# Side-chain swaps in a nanobody against KhpA

The starting design is a nanobody that sits with its CDR3 loop along a strand of the RNA-binding protein KhpA, from the Patescibacteria group.

Target sequence: MATKSDDQVFLENLIKGLVEHPDDVKVDRKVDEMGVLLTLRVHADDMGQIIGKGGNTARAIRSLLRIVGLRGNARVNLKIEEPEGGRRAPAAATEAAKPNVDEALGDL

Starting nanobody: QVQLVESGGALVQPGGSLRLSCAASGFTISDMSSRWYRQAPGKEREWVAGMNDDGSFTSYEDSVKGRFTISRDDARNTVYLQMNSLKPEDTAVYYCNVWGNGEYWGQGTQVTVSS

Co-folded model of the target and the binder:
């Protein structure tokens, strides 16, 4: 892992250029059994912009991250989290059983 | 309504096979990463297998490599875990997790391997 990883910097800059609330953009980075995981949080009002119609924008962002990952010889995965007060998960029991196998996985 | 539902858990003899299903409704899994976890009585939940969003990469916990296979059928919007050569130590509740645009967990399905 570099000083600040290219994949994380790329995502931060890309998202800040797309949203109306760039100061609310947060990216957490960890490495797990599946590779690099970037977890993105944005202002609730910017969620529609990040996801896009039919998920098209999110899919495009993931495609670009894959290219960035290949340059760094890493598999880069993106999780977009709901903002505070967002949609409730229908599996409330599974939320209470969030994995304890790794603190980094617990953020998923 | 949004749901992620596991099924296929059963009581099976050592050496047997099971296929677990994890069916999604209300959202599409084809752009999402998938994982299976399991939790045995009195133990912490552990990661078992994972597959990335486009299905190009899979990874497995060491004790299940060569015996378990994660897969996805996009037409059926379902993730699978094929479990072969089952052992008593595979006894657990198995949970499906998908993530990407948000994150979803199933309720779990019980697998018991016992003679």
């Amino acid at each position: 892992m570099a000083t600040k990883s290219d994949d994380q910097v790329f995502l931060e800059n890309l998202i800040k250029g797309l949203v109306e609330h760039p100061d609310d953009v947060k990216v957490d980075r960890k490495v797990d059994e599946m590779g690099v995981l970037l977890t993105l949080r944005v202002h609730a009002d910017d969620m529609g912009q990040i996801i896009g119609k039919g998920g098209n924008t999110a899919r495009a962002i993931r495609s670009l991250l894959r290219i960035v990952g290949l340059r760094g010889n890493a598999r880069v995965n993106l999780k977009i989290e709901e903002p505070e007060g967002g949609r409730r998960a229908p599996a409330a029991a599974t939320e209470a059983a969030k994995p304890n196998v790794d603190e980094a996985l617990g953020d998923l | 309504q949004v749901q992620l539902v596991e099924s296929g858990g059963a009581l099976v003899q050592p050496g047997g096979s099971l296929r677990l299903s994890c069916a999604a409704s209300g959202f599409t899994i084809s752009d999402m990463s998938s994982r299976w976890y399991r939790q045995a009585p009195g133990k912490e939940r552990e990661w078992v297998a994972g597959m990335n969003d486009d299905g190009s990469f899979t990874s497995y916990e060491d004790s299940v490599k060569g015996r378990f296979t994660i897969s996805r059928d996009d037409a059926r919007n379902t993730v699978y875990l094929q479990m072969n050569s089952l052992k008593p130590e595979d006894t657990a509740v198995y949970y499906c997790n998908v993530w990407g645009n948000g994150e979803y967990w199933g309720q779990g399905t019980q697998v018991t391997v016992s003679s």

Residues are numbered sequentially along each chain, not by an antibody scheme. Every structure here, and every rise, fall or tie in affinity, is computed rather than measured.

In CDR3, Trp99 rests on target Leu37, Asn77, Leu78 and Lys79, while Gly100 and Gly102 form backbone hydrogen bonds with target Ile80. Binder Asn101 touches target Ile51 and hydrogen-bonds to Arg62, and binder Glu103 forms a salt bridge with target Lys79. In CDR1, Asp31 pairs with target Arg59; in CDR2, Phe57 lies against target Met34 and Arg75.

Each candidate is made from, and compared with, the best so far: the working design. Swaps always name binder residues.

## Asp31Asn

What happens when Asp31Asn replaces a CDR1 acid with an amide?

Prediction: Affinity decreases. The salt bridge to target Arg59 gives way to glancing contact with Arg59 and Arg62, suggesting that charge matters beside this basic helix. Asp31 stays.

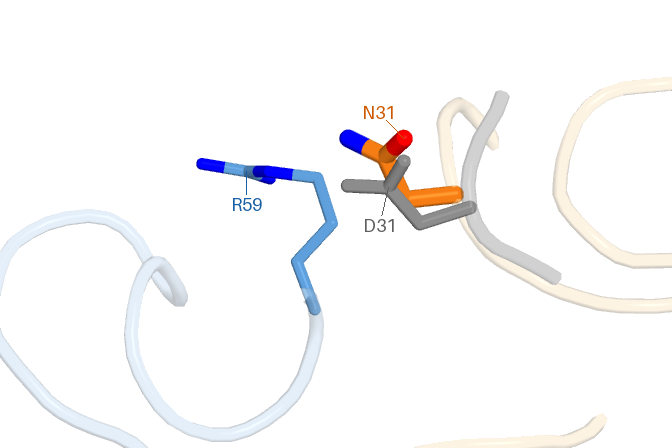
Asp31Asn beside target Arg59, with the old side chain gray, the new one orange and target residues blue. Each close-up shows one of several predicted models, with close polar atoms joined by dashes; the text follows the consensus of the predictions, so the two can differ.

## Phe57Tyr + Trp99Phe

How do the aromatic exchanges Phe57Tyr + Trp99Phe fare?

Prediction: Affinity increases greatly. Both rings keep their partners, but the pose shifts, and binder Arg35 and Trp47 now reach target Met34. The smaller ring at 99 may seat better on the strand, though neither swap is isolated. This becomes the working design.

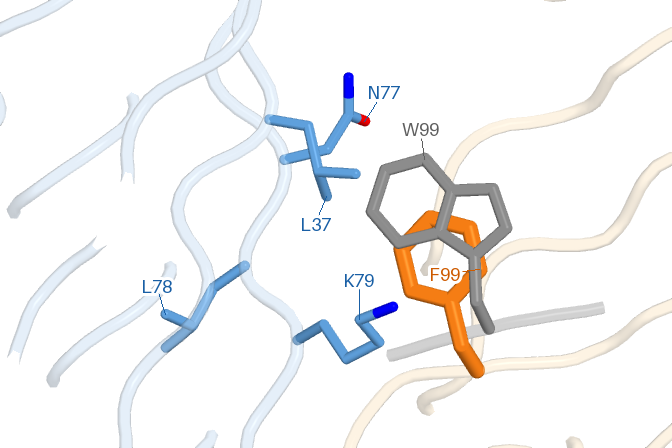
Trp99Phe with target Leu37, Asn77, Leu78 and Lys79.

## Asp31Ser + Arg35Gln + Glu103Tyr

What comes of removing three charges with Asp31Ser + Arg35Gln + Glu103Tyr?

Prediction: Affinity falls sharply, and no reliable pose emerges. The original residues pair with target Arg59, Asp32 and Lys79, respectively. Neutral replacements cannot form those salt bridges, a plausible cause. The working design stands.

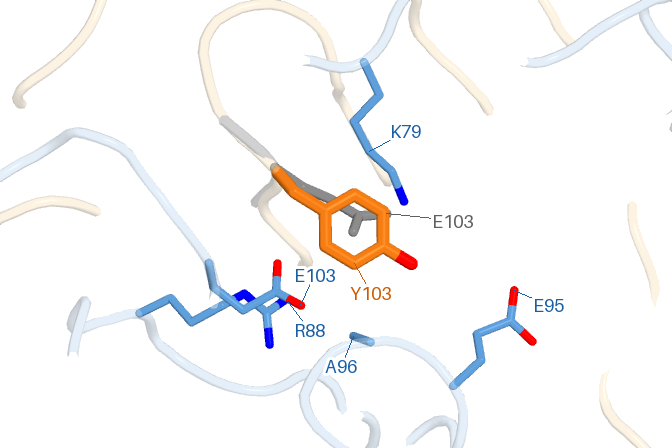
Glu103Tyr, overlaid on the earlier pose, near target residues including Lys79 and Arg88.

## Ser33Glu + Tyr57Phe + Gly102Leu

What does Ser33Glu + Tyr57Phe + Gly102Leu do across the three CDRs?

Prediction: The combination is expected to reduce affinity. Binder Glu33 reaches target Met34 and Asn77, Phe57 keeps the tyrosine's partners, and Leu102 meets target Ile51. However, binder positions 100 and 102 both lose their backbone bonds to target Ile80. Leucine may displace CDR3, costing more than new salt bridges to target Arg62 and Arg66 repay. Nothing is kept.

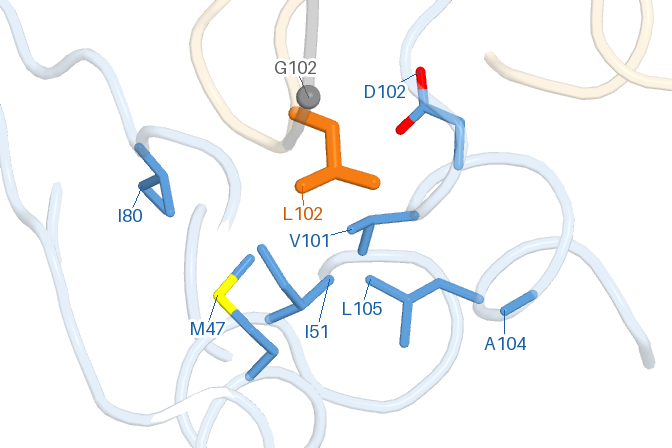
Gly102Leu among target residues including Met47, Ile51 and Ile80.

## Gly50Phe + Asn101Glu

What follows from adding a ring and a charge with Gly50Phe + Asn101Glu?

Prediction: Affinity drops steeply, leaving the pose uncertain. Binder Gly50 lies just within reach of target Met34, where a ring may not fit. Glutamate at 101 could bring charge uncomfortably close to the target's hydrophobic Ile51. Both swaps are discarded.

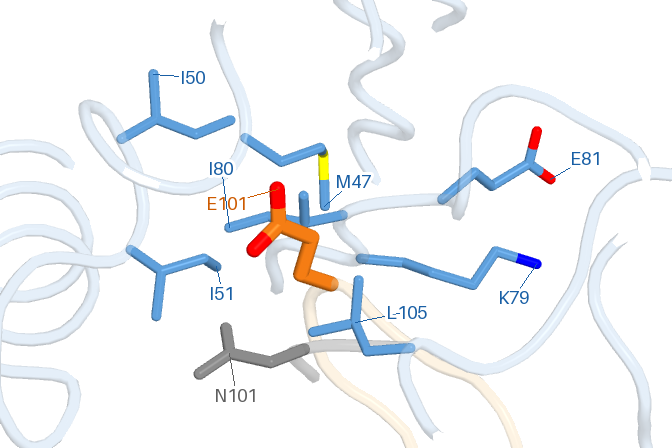
Asn101Glu, placed on the earlier pose, near target residues including Ile51 and Ile80.

## Arg35Ala + Gly50Ser + Tyr57Phe

How does Arg35Ala + Gly50Ser + Tyr57Phe, clustered around target Met34, turn out?

Prediction: Affinity decreases greatly, with no dependable pose. Alanine cannot reproduce binder Arg35's salt bridge to target Asp32 and offers Met34 little surface. Serine might also crowd position 50, so the cause remains open. The working design is unchanged.

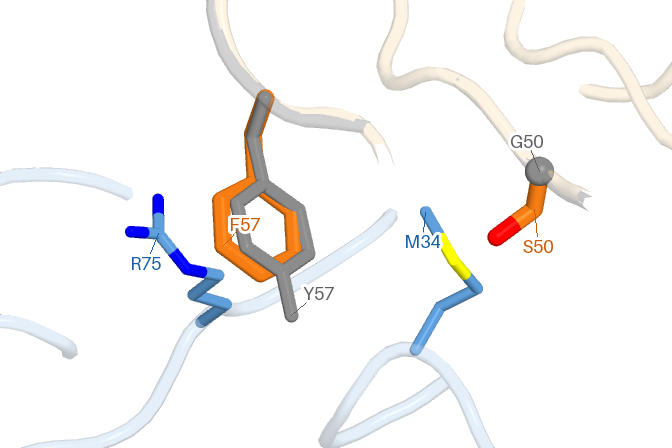
Tyr57Phe and Gly50Ser, overlaid on the earlier pose, with target Met34 and Arg75.

## Ser59His

What is the effect of Ser59His in CDR2?

Prediction: This swap is expected to enhance affinity. Histidine, like the serine it replaces, only grazes target Glu33 and Met34. The pose shifts, but the contacts do not explain the gain. His59 joins the working design.

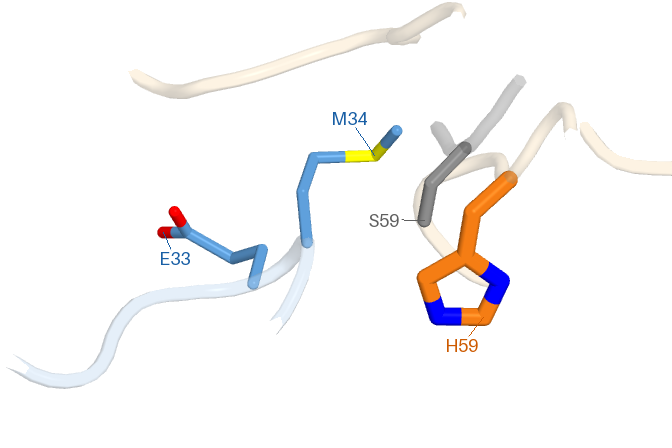
Ser59His beside target Glu33 and Met34.

## Gly26Tyr + Ser33Gln + Tyr57Phe

Where does Gly26Tyr + Ser33Gln + Tyr57Phe take the design?

Prediction: Affinity increases. Binder Ser33 only brushed target Asn77; the longer glutamine hydrogen-bonds to it and rests on Met34. Tyr26 makes no lasting contact, Phe57 keeps the same partners, and Phe99 loses target Asn77 and Leu78. Glutamine's reach is a plausible explanation, though untested alone. All three swaps carry forward.

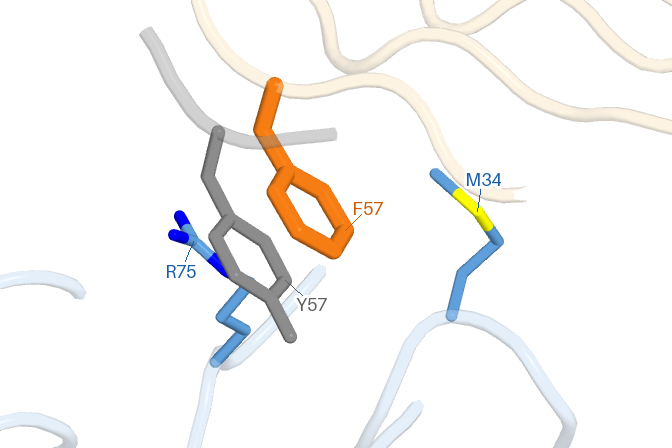
Tyr57Phe against target Met34 and Arg75.

## Thr28Ser

What does trimming a methyl group with Thr28Ser do?

Prediction: Affinity is essentially unchanged. Neither CDR1 side chain steadily touches the target. Binder Trp105 loses contact with target Lys98, at no evident cost. Thr28 stays.

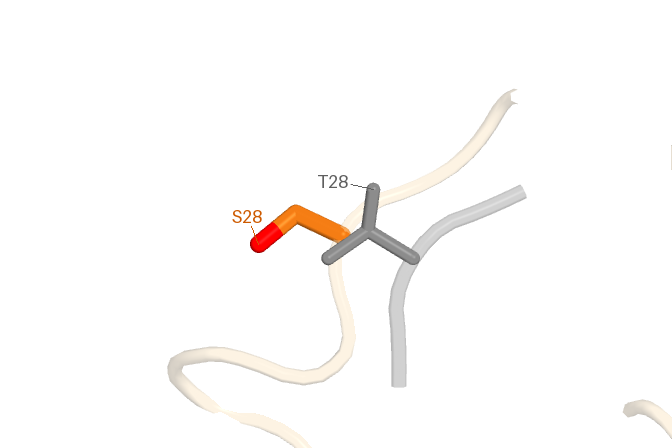
Thr28Ser, with no target residue close enough to draw.

## Gly50Ser + Phe57Glu + Gly102Glu

How does the more polar Gly50Ser + Phe57Glu + Gly102Glu compare?

Prediction: A large decrease in affinity accompanies an unresolved pose. Glutamate at 57 removes the ring covering target Met34 and Arg75, while glutamate at 102 may disturb pairing with target Ile80 and repel Glu82. Ser50 could contribute too. None is adopted.

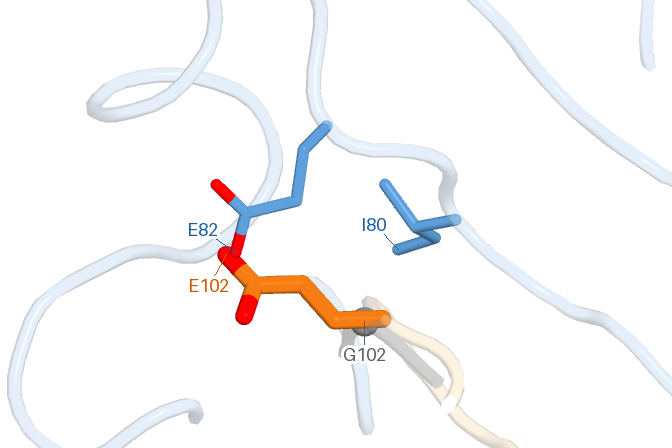
Gly102Glu, set on the earlier pose, beside target Ile80 and Glu82.

## Ile29Leu + Ser30Glu + Met51Glu

What about Ile29Leu + Ser30Glu + Met51Glu, in CDR1 and CDR2?

Prediction: Affinity holds about level. Binder positions 29 and 30 make no steady target contact, and 51 only skims target Met34, before and after. The new charges apparently find no partner, and the working design stands.

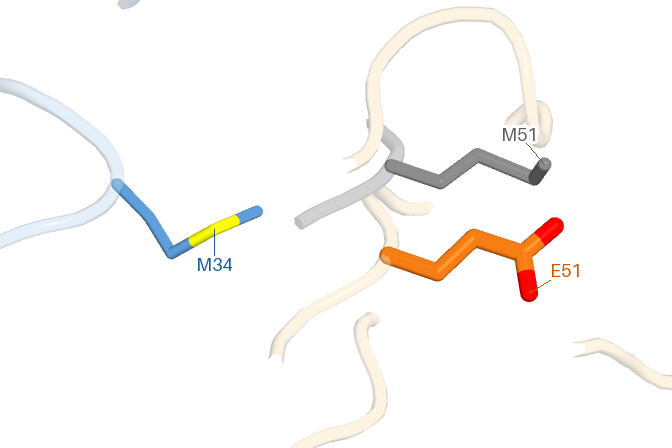
Met51Glu near target Met34.

## Ser30Glu + Met51Glu + Tyr104His

And when those acids accompany a CDR3 swap, in Ser30Glu + Met51Glu + Tyr104His?

Prediction: Affinity scarcely moves. The acids remain peripheral, and histidine gives up only binder Tyr104's faint contact with target Glu82, which seems dispensable. The candidate is set aside.

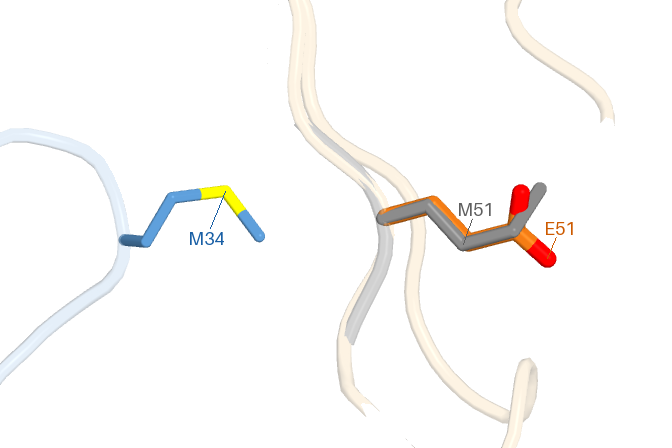
Met51Glu near target Met34, with the old binder overlaid on the new pose.

## Phe57Asn + Asn101Gln

What results from the two amides of Phe57Asn + Asn101Gln?

Prediction: The pair is expected to reduce affinity substantially. Binder Asn57 loses target Met34 and Arg75, while Gln101 keeps target Ile51 but loses the hydrogen bond to Arg62. New contacts, including a salt bridge from binder Asp53 to that arginine, apparently fail to compensate. Both original residues stay.

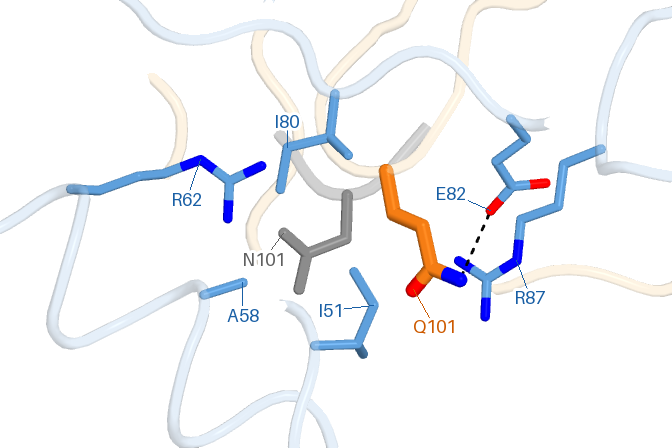
Asn101Gln among target residues including Ile51, Arg62 and Ile80.

## Glu103Lys

What does the charge reversal Glu103Lys do in CDR3?

Prediction: Affinity plummets, and no pose can be trusted. The binder's glutamate both leans on target Lys79 and forms a salt bridge with it. Lysine would put like charges together, the likely cause. The glutamate is retained.

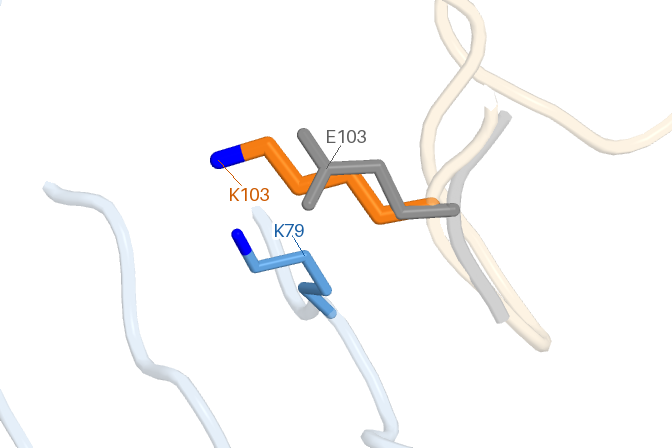
Glu103Lys, overlaid on the earlier pose, beside target Lys79.

## Ser34Ala

How does removing a CDR1 hydroxyl with Ser34Ala play out?

Prediction: The effect on affinity is neutral. Although its neighbors engage the target, binder position 34 makes no stable contact as either residue. Ser34 remains.

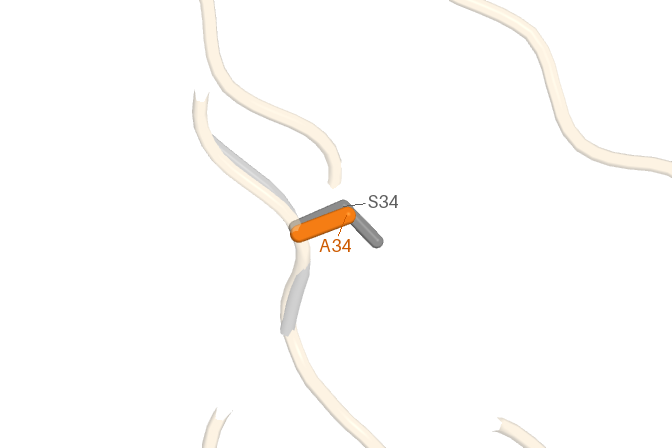
Ser34Ala, with no target residue near enough to show.

## Gly102Ser

What happens when Gly102Ser adds a small side chain to CDR3?

Prediction: Affinity stays about the same. Glycine's backbone bond to target Ile80 fades to a light touch with serine, so this particular bond appears expendable. The working design keeps Gly102.

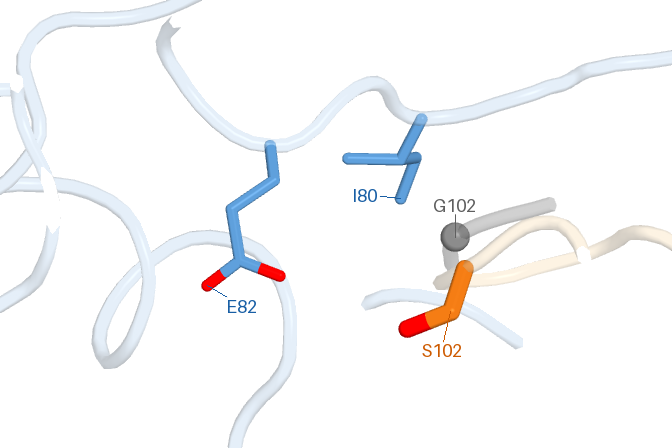
Gly102Ser beside target Ile80 and Glu82.

## Thr28Ser + Ser34Ala

What do Thr28Ser + Ser34Ala do together?

Prediction: There is no appreciable change in affinity. As with each swap alone, neither position gains a steady target contact. Neither swap is kept.

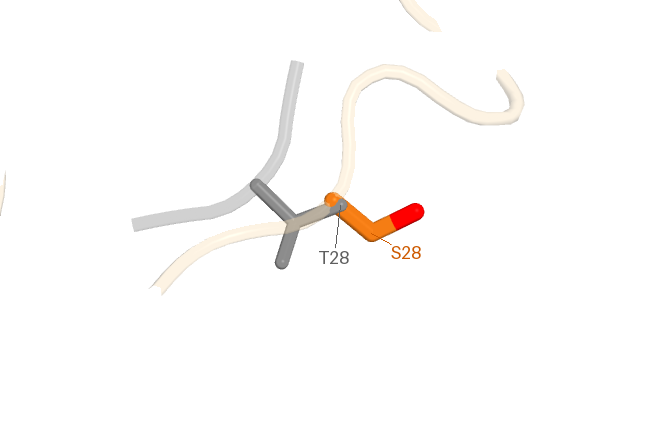
Thr28Ser, with no target residue within drawing range.

## Arg35Tyr + Asp53Gln

How does Arg35Tyr + Asp53Gln, in CDR1 and CDR2, fare?

Prediction: Affinity decreases sharply, without a credible pose. Tyrosine cannot replace the salt bridge to target Asp32, whereas binder Asp53 had only grazed target Arg62. Losing the binder's arginine is the likelier cause, though it is not isolated. The working design stands.

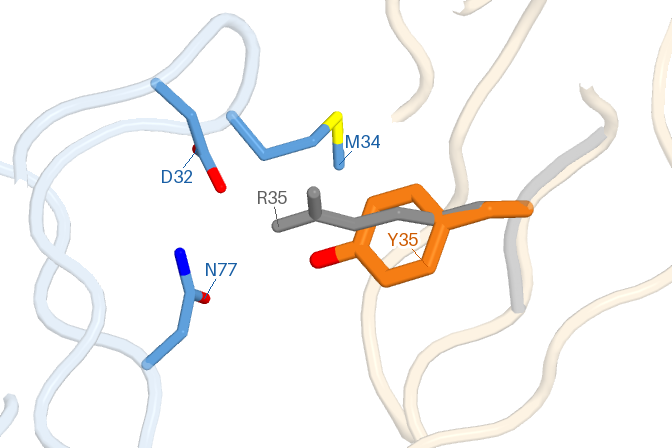
Arg35Tyr, placed on the earlier pose, with target Asp32, Met34 and Asn77.

## Asp31Glu + Phe57Leu

What comes of Asp31Glu + Phe57Leu, which keeps one site acidic and the other hydrophobic?

Prediction: Affinity is greatly reduced. Binder Glu31 preserves the salt bridge to target Arg59, but Leu57 retains only target Arg75, losing Met34. A flat ring may span both better, although the longer acid could also contribute. Neither swap carries forward.

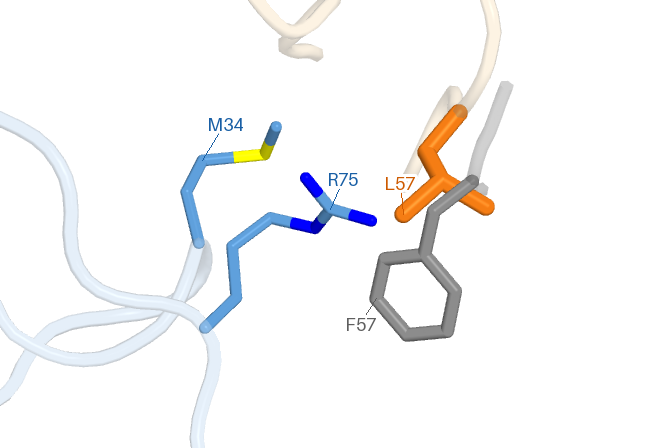
Phe57Leu with target Met34 and Arg75.

## The resulting design

The best design overall carries Gly26Tyr + Ser33Gln + Ser59His + Trp99Phe, with position 57 back to phenylalanine. Its modelled interface is confident, and its predicted affinity is far above that of the start.

Final nanobody: QVQLVESGGALVQPGGSLRLSCAASYFTISDMQSRWYRQAPGKEREWVAGMNDDGSFTHYEDSVKGRFTISRDDARNTVYLQMNSLKPEDTAVYYCNVFGNGEYWGQGTQVTVSS

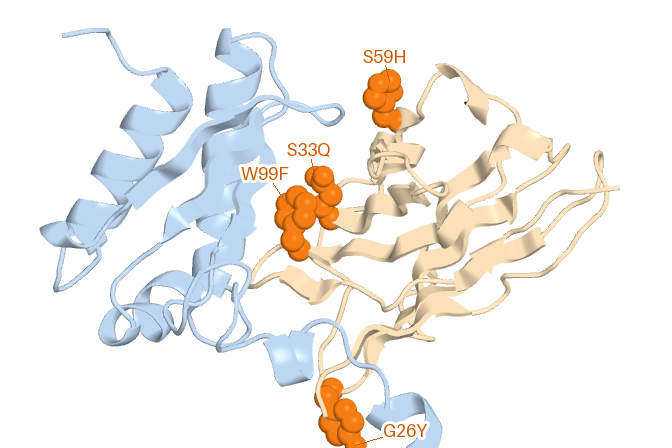
The final complex, with the target pale blue, the binder pale orange and side chains that differ from the start as orange spheres.

## What KhpA wants from a binder

The predictions favor complementary charges: binder Asp31 for target Arg59, binder Glu103 for target Lys79, and binder Arg35 for target Asp32. The two acids are supported by single swaps, the arginine only by combinations.

Around target Met34, they favor an aromatic ring at binder position 57, together with Trp47 and Gln33, which also hydrogen-bonds to target Asn77. His59 helps for reasons the contacts leave unclear.

In CDR3, they favor Phe99 against target Leu37 and Lys79, Gly100 pairing with the backbone of target Ile80, Asn101 reaching target Ile51 and Arg62, and a small residue at 102.

They argue against neutralizing or reversing the paired charges, or removing the ring at 57. Enlarging binder Gly50, or placing leucine or glutamate at 102, also looks risky, though only combinations were tried. The swaps at peripheral binder positions 28, 29, 30, 34, 51 and 104 offer no predicted gain.